Side-chain substitutions in a minibinder against LolB

The site on the outer-membrane lipoprotein LolB posed a mixed chemical problem: greasy and aromatic side chains lay beside exposed strand backbone and a group of arginines. A binder had to cover the nonpolar patches without stranding the polar groups around them. All structures and binding effects here came from computational models, not measurements.

Target sequence: MMFSILRPFQRLAVSSLLLFLTACAGFTPRHEDAARAEHLWQMRNASLVGMSWILSGRVAVKSGQGSWQALLTWRQVAERYTINFQSPFGQLVARLMGDDSGVSLYLPDDRVLSSDDPARLLQEQLGWEVPVTGLRSWVAGIPALGDITSKSIDEKGRLQRLDQQGWSIDYARYARVQDIDMPGRVRLRRDDISIRLVIDRWELAGMRAQDQET

Starting binder sequence: MKLEKLTFEEFKKKFKEEEKNKSSSGLGGYLFYLQSYAAENGITDEQLKEILSPEDFEKLMKFKKSIYEDD

The two are predicted to dock like this:
Amino acid sequence: MMFSILRPFQRLAVSSLLLFLTACAGFTPRHEDAARAEHLWQMRNASLVGMSWILSGRVAVKSGQGSWQALLTWRQVAERYTINFQSPFGQLVARLMGDDSGVSLYLPDDRVLSSDDPARLLQEQLGWEVPVTGLRSWVAGIPALGDITSKSIDEKGRLQRLDQQGWSIDYARYARVQDIDMPGRVRLRRDDISIRLVIDRWELAGMRAQDQET
Amino acid sequence: MKLEKLTFEEFKKKFKEEEKNKSSSGLGGYLFYLQSYAAENGITDEQLKEILSPEDFEKLMKFKKSIYEDD
Repeated sequence: MMFSILRPFQRLAVSSLLLFLTACAGFTPRHEDAARAEHLWQMRNASLVGMSWILSGRVAVKSGQGSWQALLTWRQVAERYTINFQSPFGQLVARLMGDDSGVSLYLPDDRVLSSDDPARLLQEQLGWEVPVTGLRSWVAGIPALGDITSKSIDEKGRLQRLDQQGWSIDYARYARVQDIDMPGRVRLRRDDISIRLVIDRWELAGMRAQDQET
Repeated sequence: MKLEKLTFEEFKKKFKEEEKNKSSSGLGGYLFYLQSYAAENGITDEQLKEILSPEDFEKLMKFKKSIYEDD
């Protein structure tokens, strides 16, 4: 009878210690805050990926010794997009129109040039260093497809900084737009290229209100 | 197709010729050349003053400031 009684109590003590260790790990304030911010970030990404929107803003680019500025209007409808570049004086200077299968650049001299790579097309034709494919995601405060080198998020799960595809992206300000916080100022840097985007207006397309019609 | 590499004096001559022909396209022809030159080569404020009216120069400087100024 002497050997059966001690073993049950030892098993209970070990089990209690293991539960205590898991409980401590789950209740640390710093771990819990990081996990919550990560969850909110993932929810934000899911809500914005593939969303249709219009943005209007001002862009400035410095690249080596060159620099330029434009008004930017970007309409994104599923995979299709139209990007208008206007001079600071309001005249349309260039238009990109594209989707998953290709892009066309419309120029003032009635030329239309097509490619499967919008960034290469802008670089080759205009000398413009604009990462259009990645920028589609980054302007909305979400990562592009593929690996992320590093990120920093706030307690609301919003990007503060993103390193992806060789770009360093900083988010200086967010504004409330139709129940979603959207970037208002974005700075992108890669090598000697610096891009500043001031977003004056967002229009987020119809994700809500259809459940209100009965 | 690539932009031609021009000296500033060559560009200024071309810009003035295109300014006279403002209706060559529907997409802001002569301002396109300014944007393209500035993107490829850079352009100084003094160079801009040689080709822009005082009013247009001030509009451009105000526009640039609106992007780089912290709010």

The 71-residue binder met LolB mainly through its second and fourth helices. Each step altered the reference, the best design so far, and was compared with it. Substituted positions are always the binder's.

Step 1. The variant with G to H at position 42 was predicted to bind worse. This loop glycine had only grazed target Q65, G66 and S67. Histidine packed on Q65 and formed a backbone hydrogen bond with it, but binder A39 lost target W68, suggesting that the larger residue disturbed the adjoining helix. The reference stood.

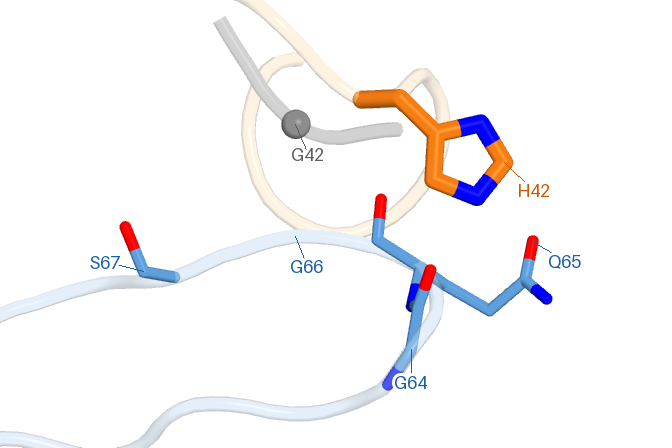
G to H at position 42 near target Q65, G66 and S67, with the old side chain gray, the new one orange and target residues blue. In every panel, a dashed line is a polar contact in that particular model; only those that persist from model to model count as bonds in the text.

Step 2. Introducing L to F at position 3, G to L at 29 and E to T at 40 raised predicted binding. In the second helix, L29 packed on target D109, where glycine had merely brushed P108, while T40 remained peripheral. Loop position 3 gave up its packing on target Q125 and L126. The added surface at 29 may have helped, but no substitution was isolated. This design became the reference.

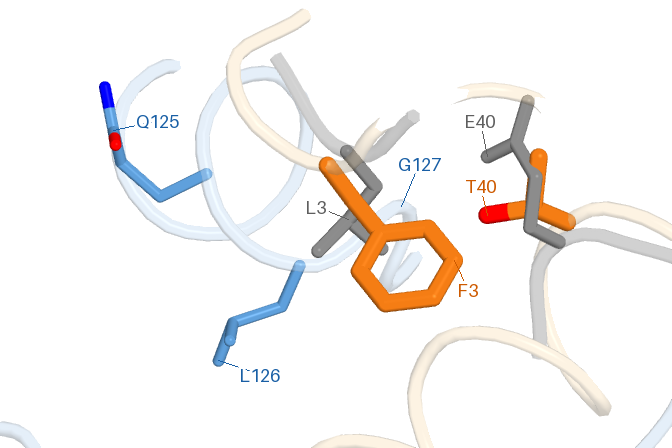
L to F at position 3 and E to T at 40, with target Q125, L126 and G127.

Step 3. F to Y at position 63 was judged severely detrimental in the model. From the fourth helix, phenylalanine had packed against target R58, Q69, A70, L71 and P88. The variant could not be placed reliably; presumably this enclosed spot offered the hydroxyl neither room nor a partner. Phenylalanine stayed.

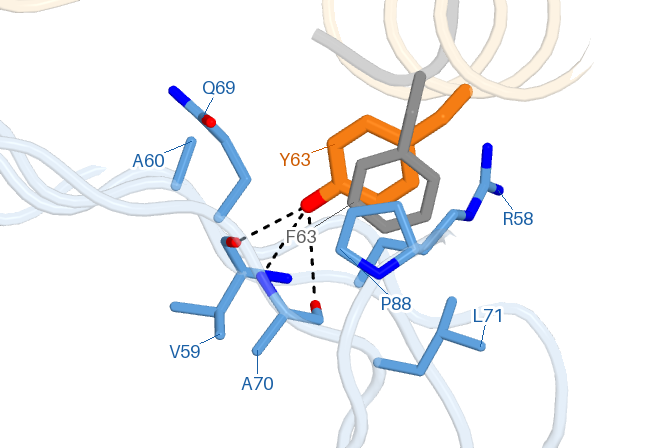
F to Y at position 63, with target R58, Q69, A70, L71 and P88.

Step 4. Y to F at position 30, F to Y at 32 and Q to L at 35, all in the second helix, were expected to leave binding about unchanged. Position 30 made no persistent contact either way, and Y32 kept the packing on target V93, L107, P108 and L126. Position 35 traded a hydrogen bond to the target Q69 backbone for packing on V93 and W128, perhaps an even exchange. None was retained.

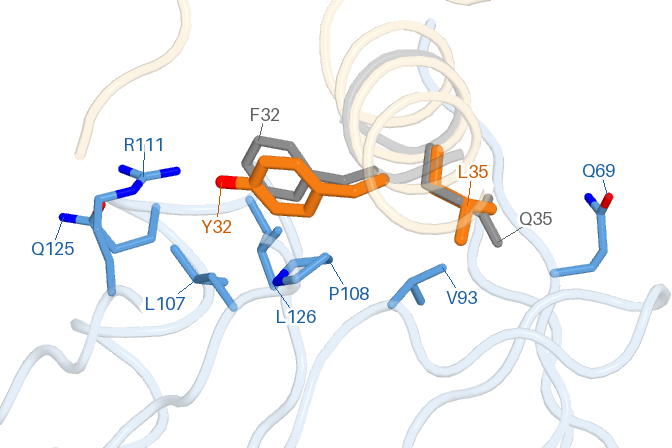
F to Y at position 32 and Q to L at 35, with target Q69, V93, L107, P108 and L126.

Step 5. With S to P at position 36, I to L at 67 and Y to T at 68, the modelled binder bound far worse. No dependable arrangement emerged. I67 had covered target R58, A60 and Q69, and Y68 had lain on A60 and R196. Proline could have broken the second helix, or the other substitutions spoiled that packing. All were discarded.

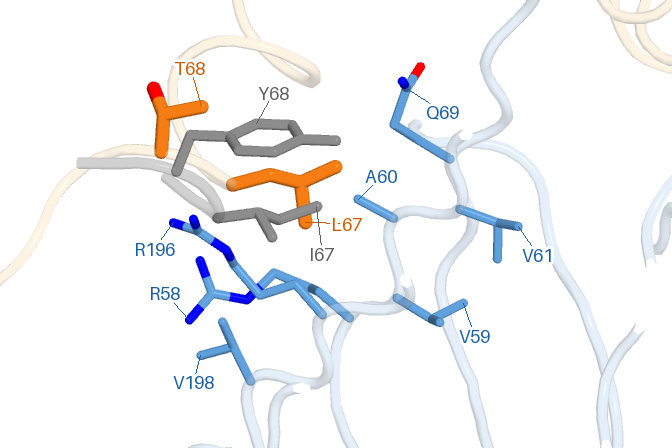
I to L at position 67 and Y to T at 68, with target R58, A60, Q69 and R196.

Step 6. Introducing L to F at position 27, S to G at 36 and T to V at 40 lowered predicted binding. Packing on target Q91 from position 27 became a glancing touch, and the other two positions drew back from L126. Glycine may also have loosened the second helix. Although binder D71 gained a salt bridge with target R185, the reference stood.

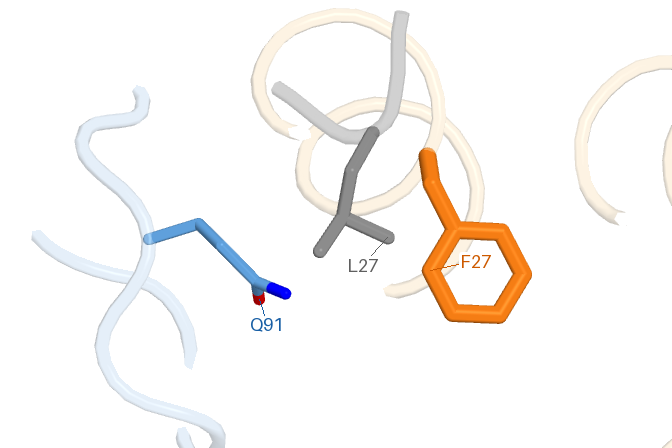
L to F at position 27, with target Q91.

Step 7. For F to L at position 32, the computed verdict was beneficial. Leucine kept target V93 and L126 and reached W128 in place of L107 and P108. Binder S36 gained a hydrogen bond to the target L126 backbone, and binder D70 a salt bridge with R173. A branched side chain apparently seated the helix better than either aromatic ring had. This became the reference.

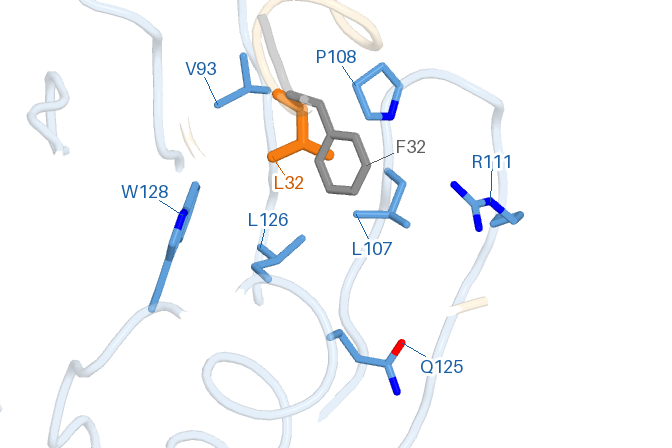
F to L at position 32, with target V93, L107, P108, L126 and W128.

Step 8. F to E at position 3 was expected to weaken binding greatly. Neither residue held a lasting contact, yet the binder shifted, and its L29, L31 and L32 lost target D109, S87 and L126, respectively. Direct contacts did not explain this; a nonpolar residue here may have supported the binder's own fold. Phenylalanine stayed.

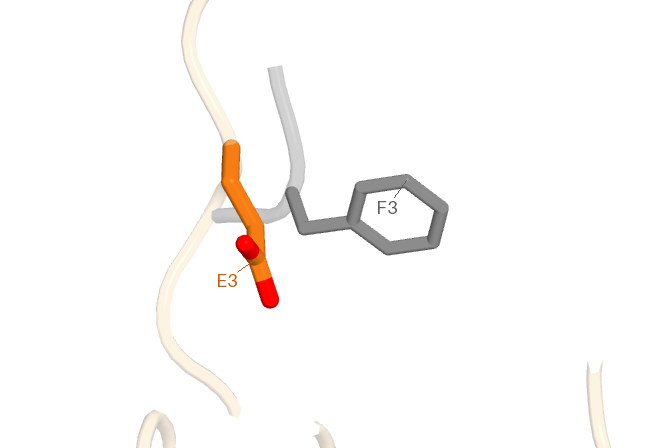
F to E at position 3, with the old binder laid onto the new pose and no target residue near enough to draw.

Step 9. The variant with L to S at position 31 bound about equally in the prediction. Leucine had packed on target S87, F89 and Q91. Serine hydrogen-bonded to S87 and Q91 while binder L34 took up F89, plausibly compensating, though binder D70 lost its salt bridge with R173. Leucine was kept.

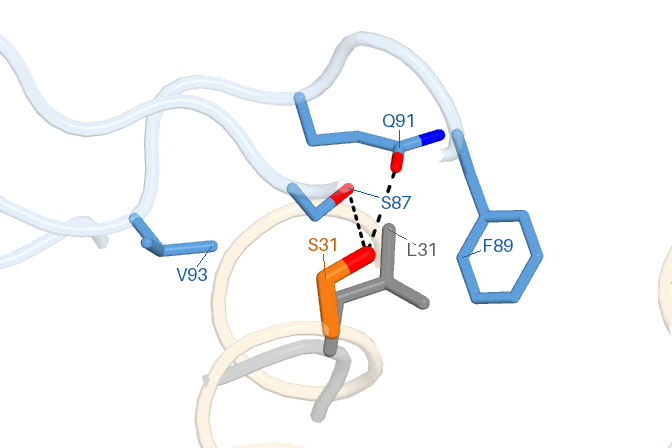
L to S at position 31, with target S87, F89 and Q91.

Step 10. Introducing D to Y at position 71 left predicted binding intact. The terminal residue exchanged its salt bridge with target R173 for a backbone hydrogen bond, and binder D70 also lost its bridge to that arginine. These probably exposed ion pairs seemed to contribute little. The reference was unchanged.

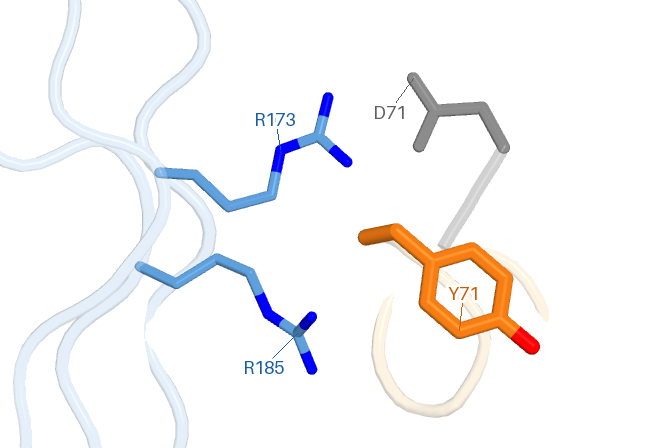
D to Y at position 71, with target R173 and R185 and the old binder laid onto the new pose.

Step 11. M to N at position 1 with D to H at 70 was judged beneficial in the model. Methionine had skimmed target R111 and Q125, whereas N1 made a backbone hydrogen bond with E124. H70 still packed on target R185 but gave up the salt bridges with R173 and R185. Binder S36 gained a hydrogen bond to target W128. The new hydrogen bonds may have outweighed the lost ion pairs, and both terminal substitutions entered the reference.

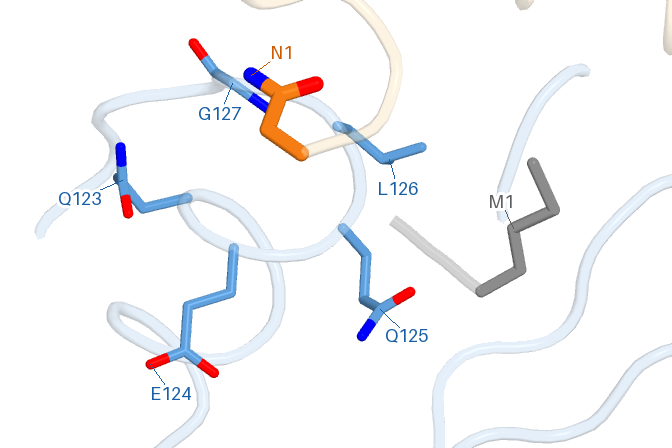
M to N at position 1, with target E124, Q125 and L126 and the old binder laid onto the new pose.

Step 12. F to L at position 63 with H to D at 70 was expected to weaken binding. Leucine kept most of the ring's partners but lost target A70, while D70 recovered its salt bridges with R173 and R185. An underfilled site at 63 was a plausible cause, though the reversal at 70 could have contributed. Neither was kept.

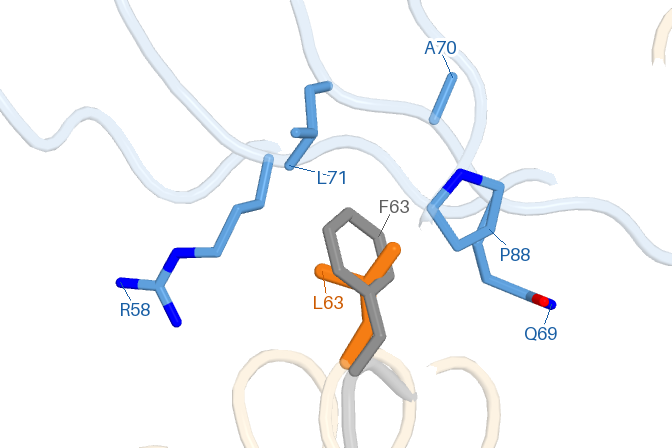
F to L at position 63, with target R58, Q69, A70, L71 and P88.

Step 13. With A to L at position 38 and D to S at 71, the binder was predicted to bind far worse. L38 preserved the backbone hydrogen bond with target S67, while S71 lost a salt bridge with R196. Binder F3 gained target Q125 and L126, but binder N1, L29 and Q35 lost E124, P108 and S87, respectively. Since tyrosine had been tolerated at 71, bulk at 38 in the second helix was the likelier, unproven, cause. The reference stood.

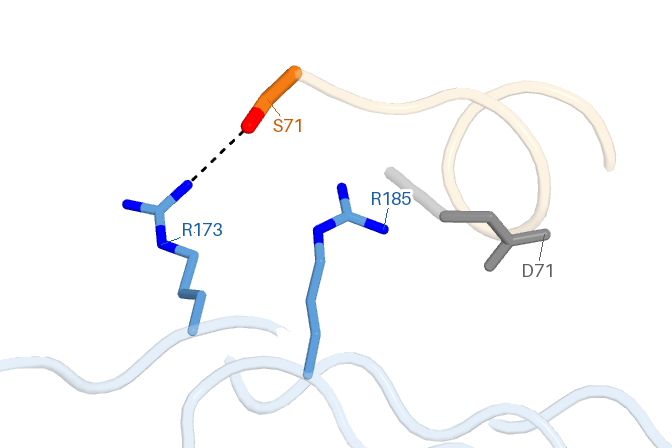
D to S at position 71, with target R173 and R185 and the old binder laid onto the new pose.

Step 14. Introducing I to V at position 67 left modelled binding much the same. Valine lost target Q69 and a backbone hydrogen bond to R185, but still covered R58, A60 and R196, which apparently sufficed. Isoleucine stayed.

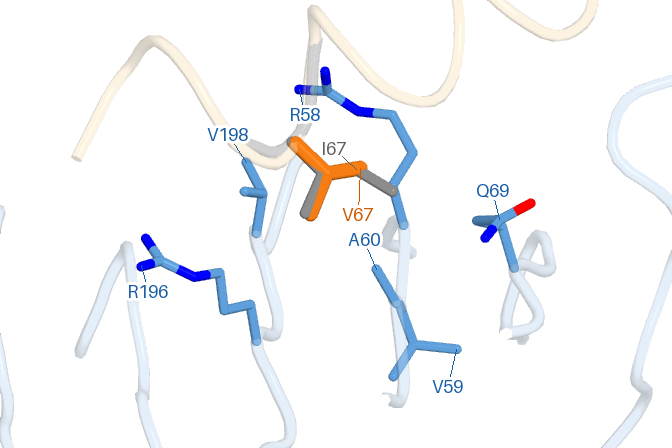
I to V at position 67, with target R58, A60, Q69 and R196.

Step 15. For S to M at position 24, L to F at 29 and Y to W at 68, the computed verdict was detrimental. Position 24 lost a backbone hydrogen bond to target Q91, and F29 kept P108 and D109. The tryptophan added target V61 and S194 to A60, K62 and R196. However, binder L32 and S36 both lost target W128, so the added bulk may have unseated the second helix. None was retained.

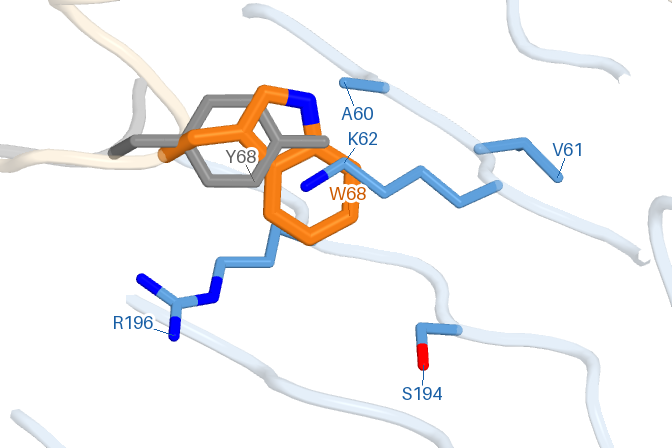
Y to W at position 68, with target A60, V61, K62, S194 and R196.

Step 16. Q to V at position 35 with D to E at 71 was expected to leave binding essentially unchanged. Valine replaced the hydrogen bond to the target Q69 backbone with packing on target W68 and W128, much like leucine in step 4. The terminal salt bridge moved from target R196 to R173, and binder S36 lost its bond to L126. The reference stood.

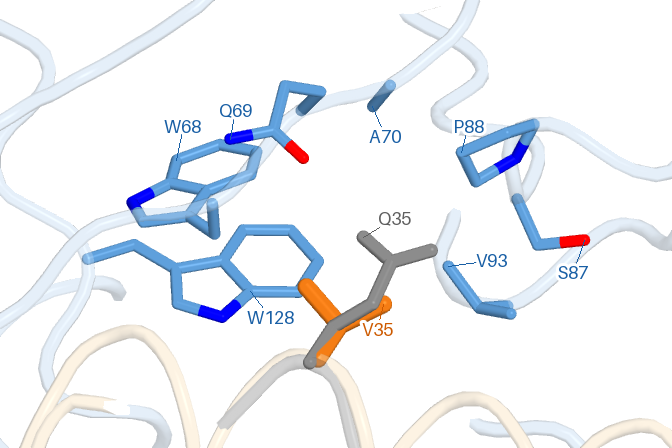
Q to V at position 35, with target W68, Q69, S87 and W128.

Step 17. The variant with G to Q at position 28 was predicted to bind about as well. Where glycine in the second helix had made only faint contact, glutamine packed on target L92 and P108 and hydrogen-bonded to the L92 backbone. The contacts did not explain the lack of gain. Glycine stayed.

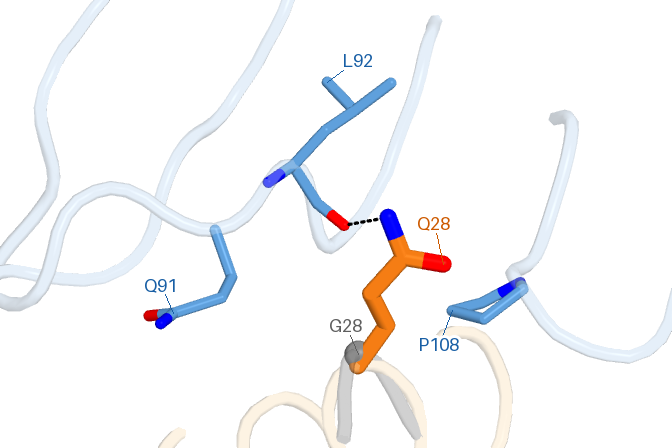
G to Q at position 28, with target Q91, L92 and P108.

The best design was that of step 11, with a confidently modelled interface and far better predicted binding than the start. It carried N1, F3, L29, L32, T40 and H70.

Final binder sequence: NKFEKLTFEEFKKKFKEEEKNKSSSGLGLYLLYLQSYAATNGITDEQLKEILSPEDFEKLMKFKKSIYEHD

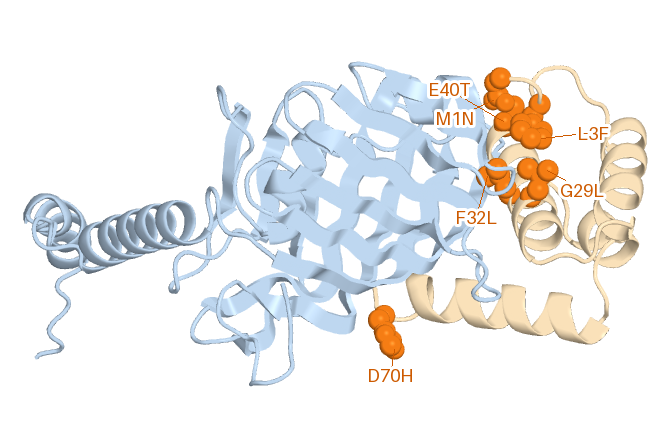
The final complex, with the target pale blue, the binder pale orange and side chains differing from the start as orange spheres.

Overall, the predictions favored two nonpolar anchors: binder F63 against target A70, L71 and P88, and binder L32 against V93, L126 and W128. Around them, the favored design placed L29 on target P108 and D109, isoleucine (or valine) at 67 and tyrosine at 68 over A60 and R196, a small residue at 38 beside S67, and S36 within hydrogen-bonding reach of L126 and W128. Binder positions 31 and 35 accepted polar or nonpolar side chains, and salt bridges from the tail to the target arginines appeared dispensable. The clearest things to avoid were tyrosine at 63 and glutamate at 3, followed by histidine at 42. Leucine at 38 or 63 and proline or glycine at 36 were also suspect, though tested only in combination.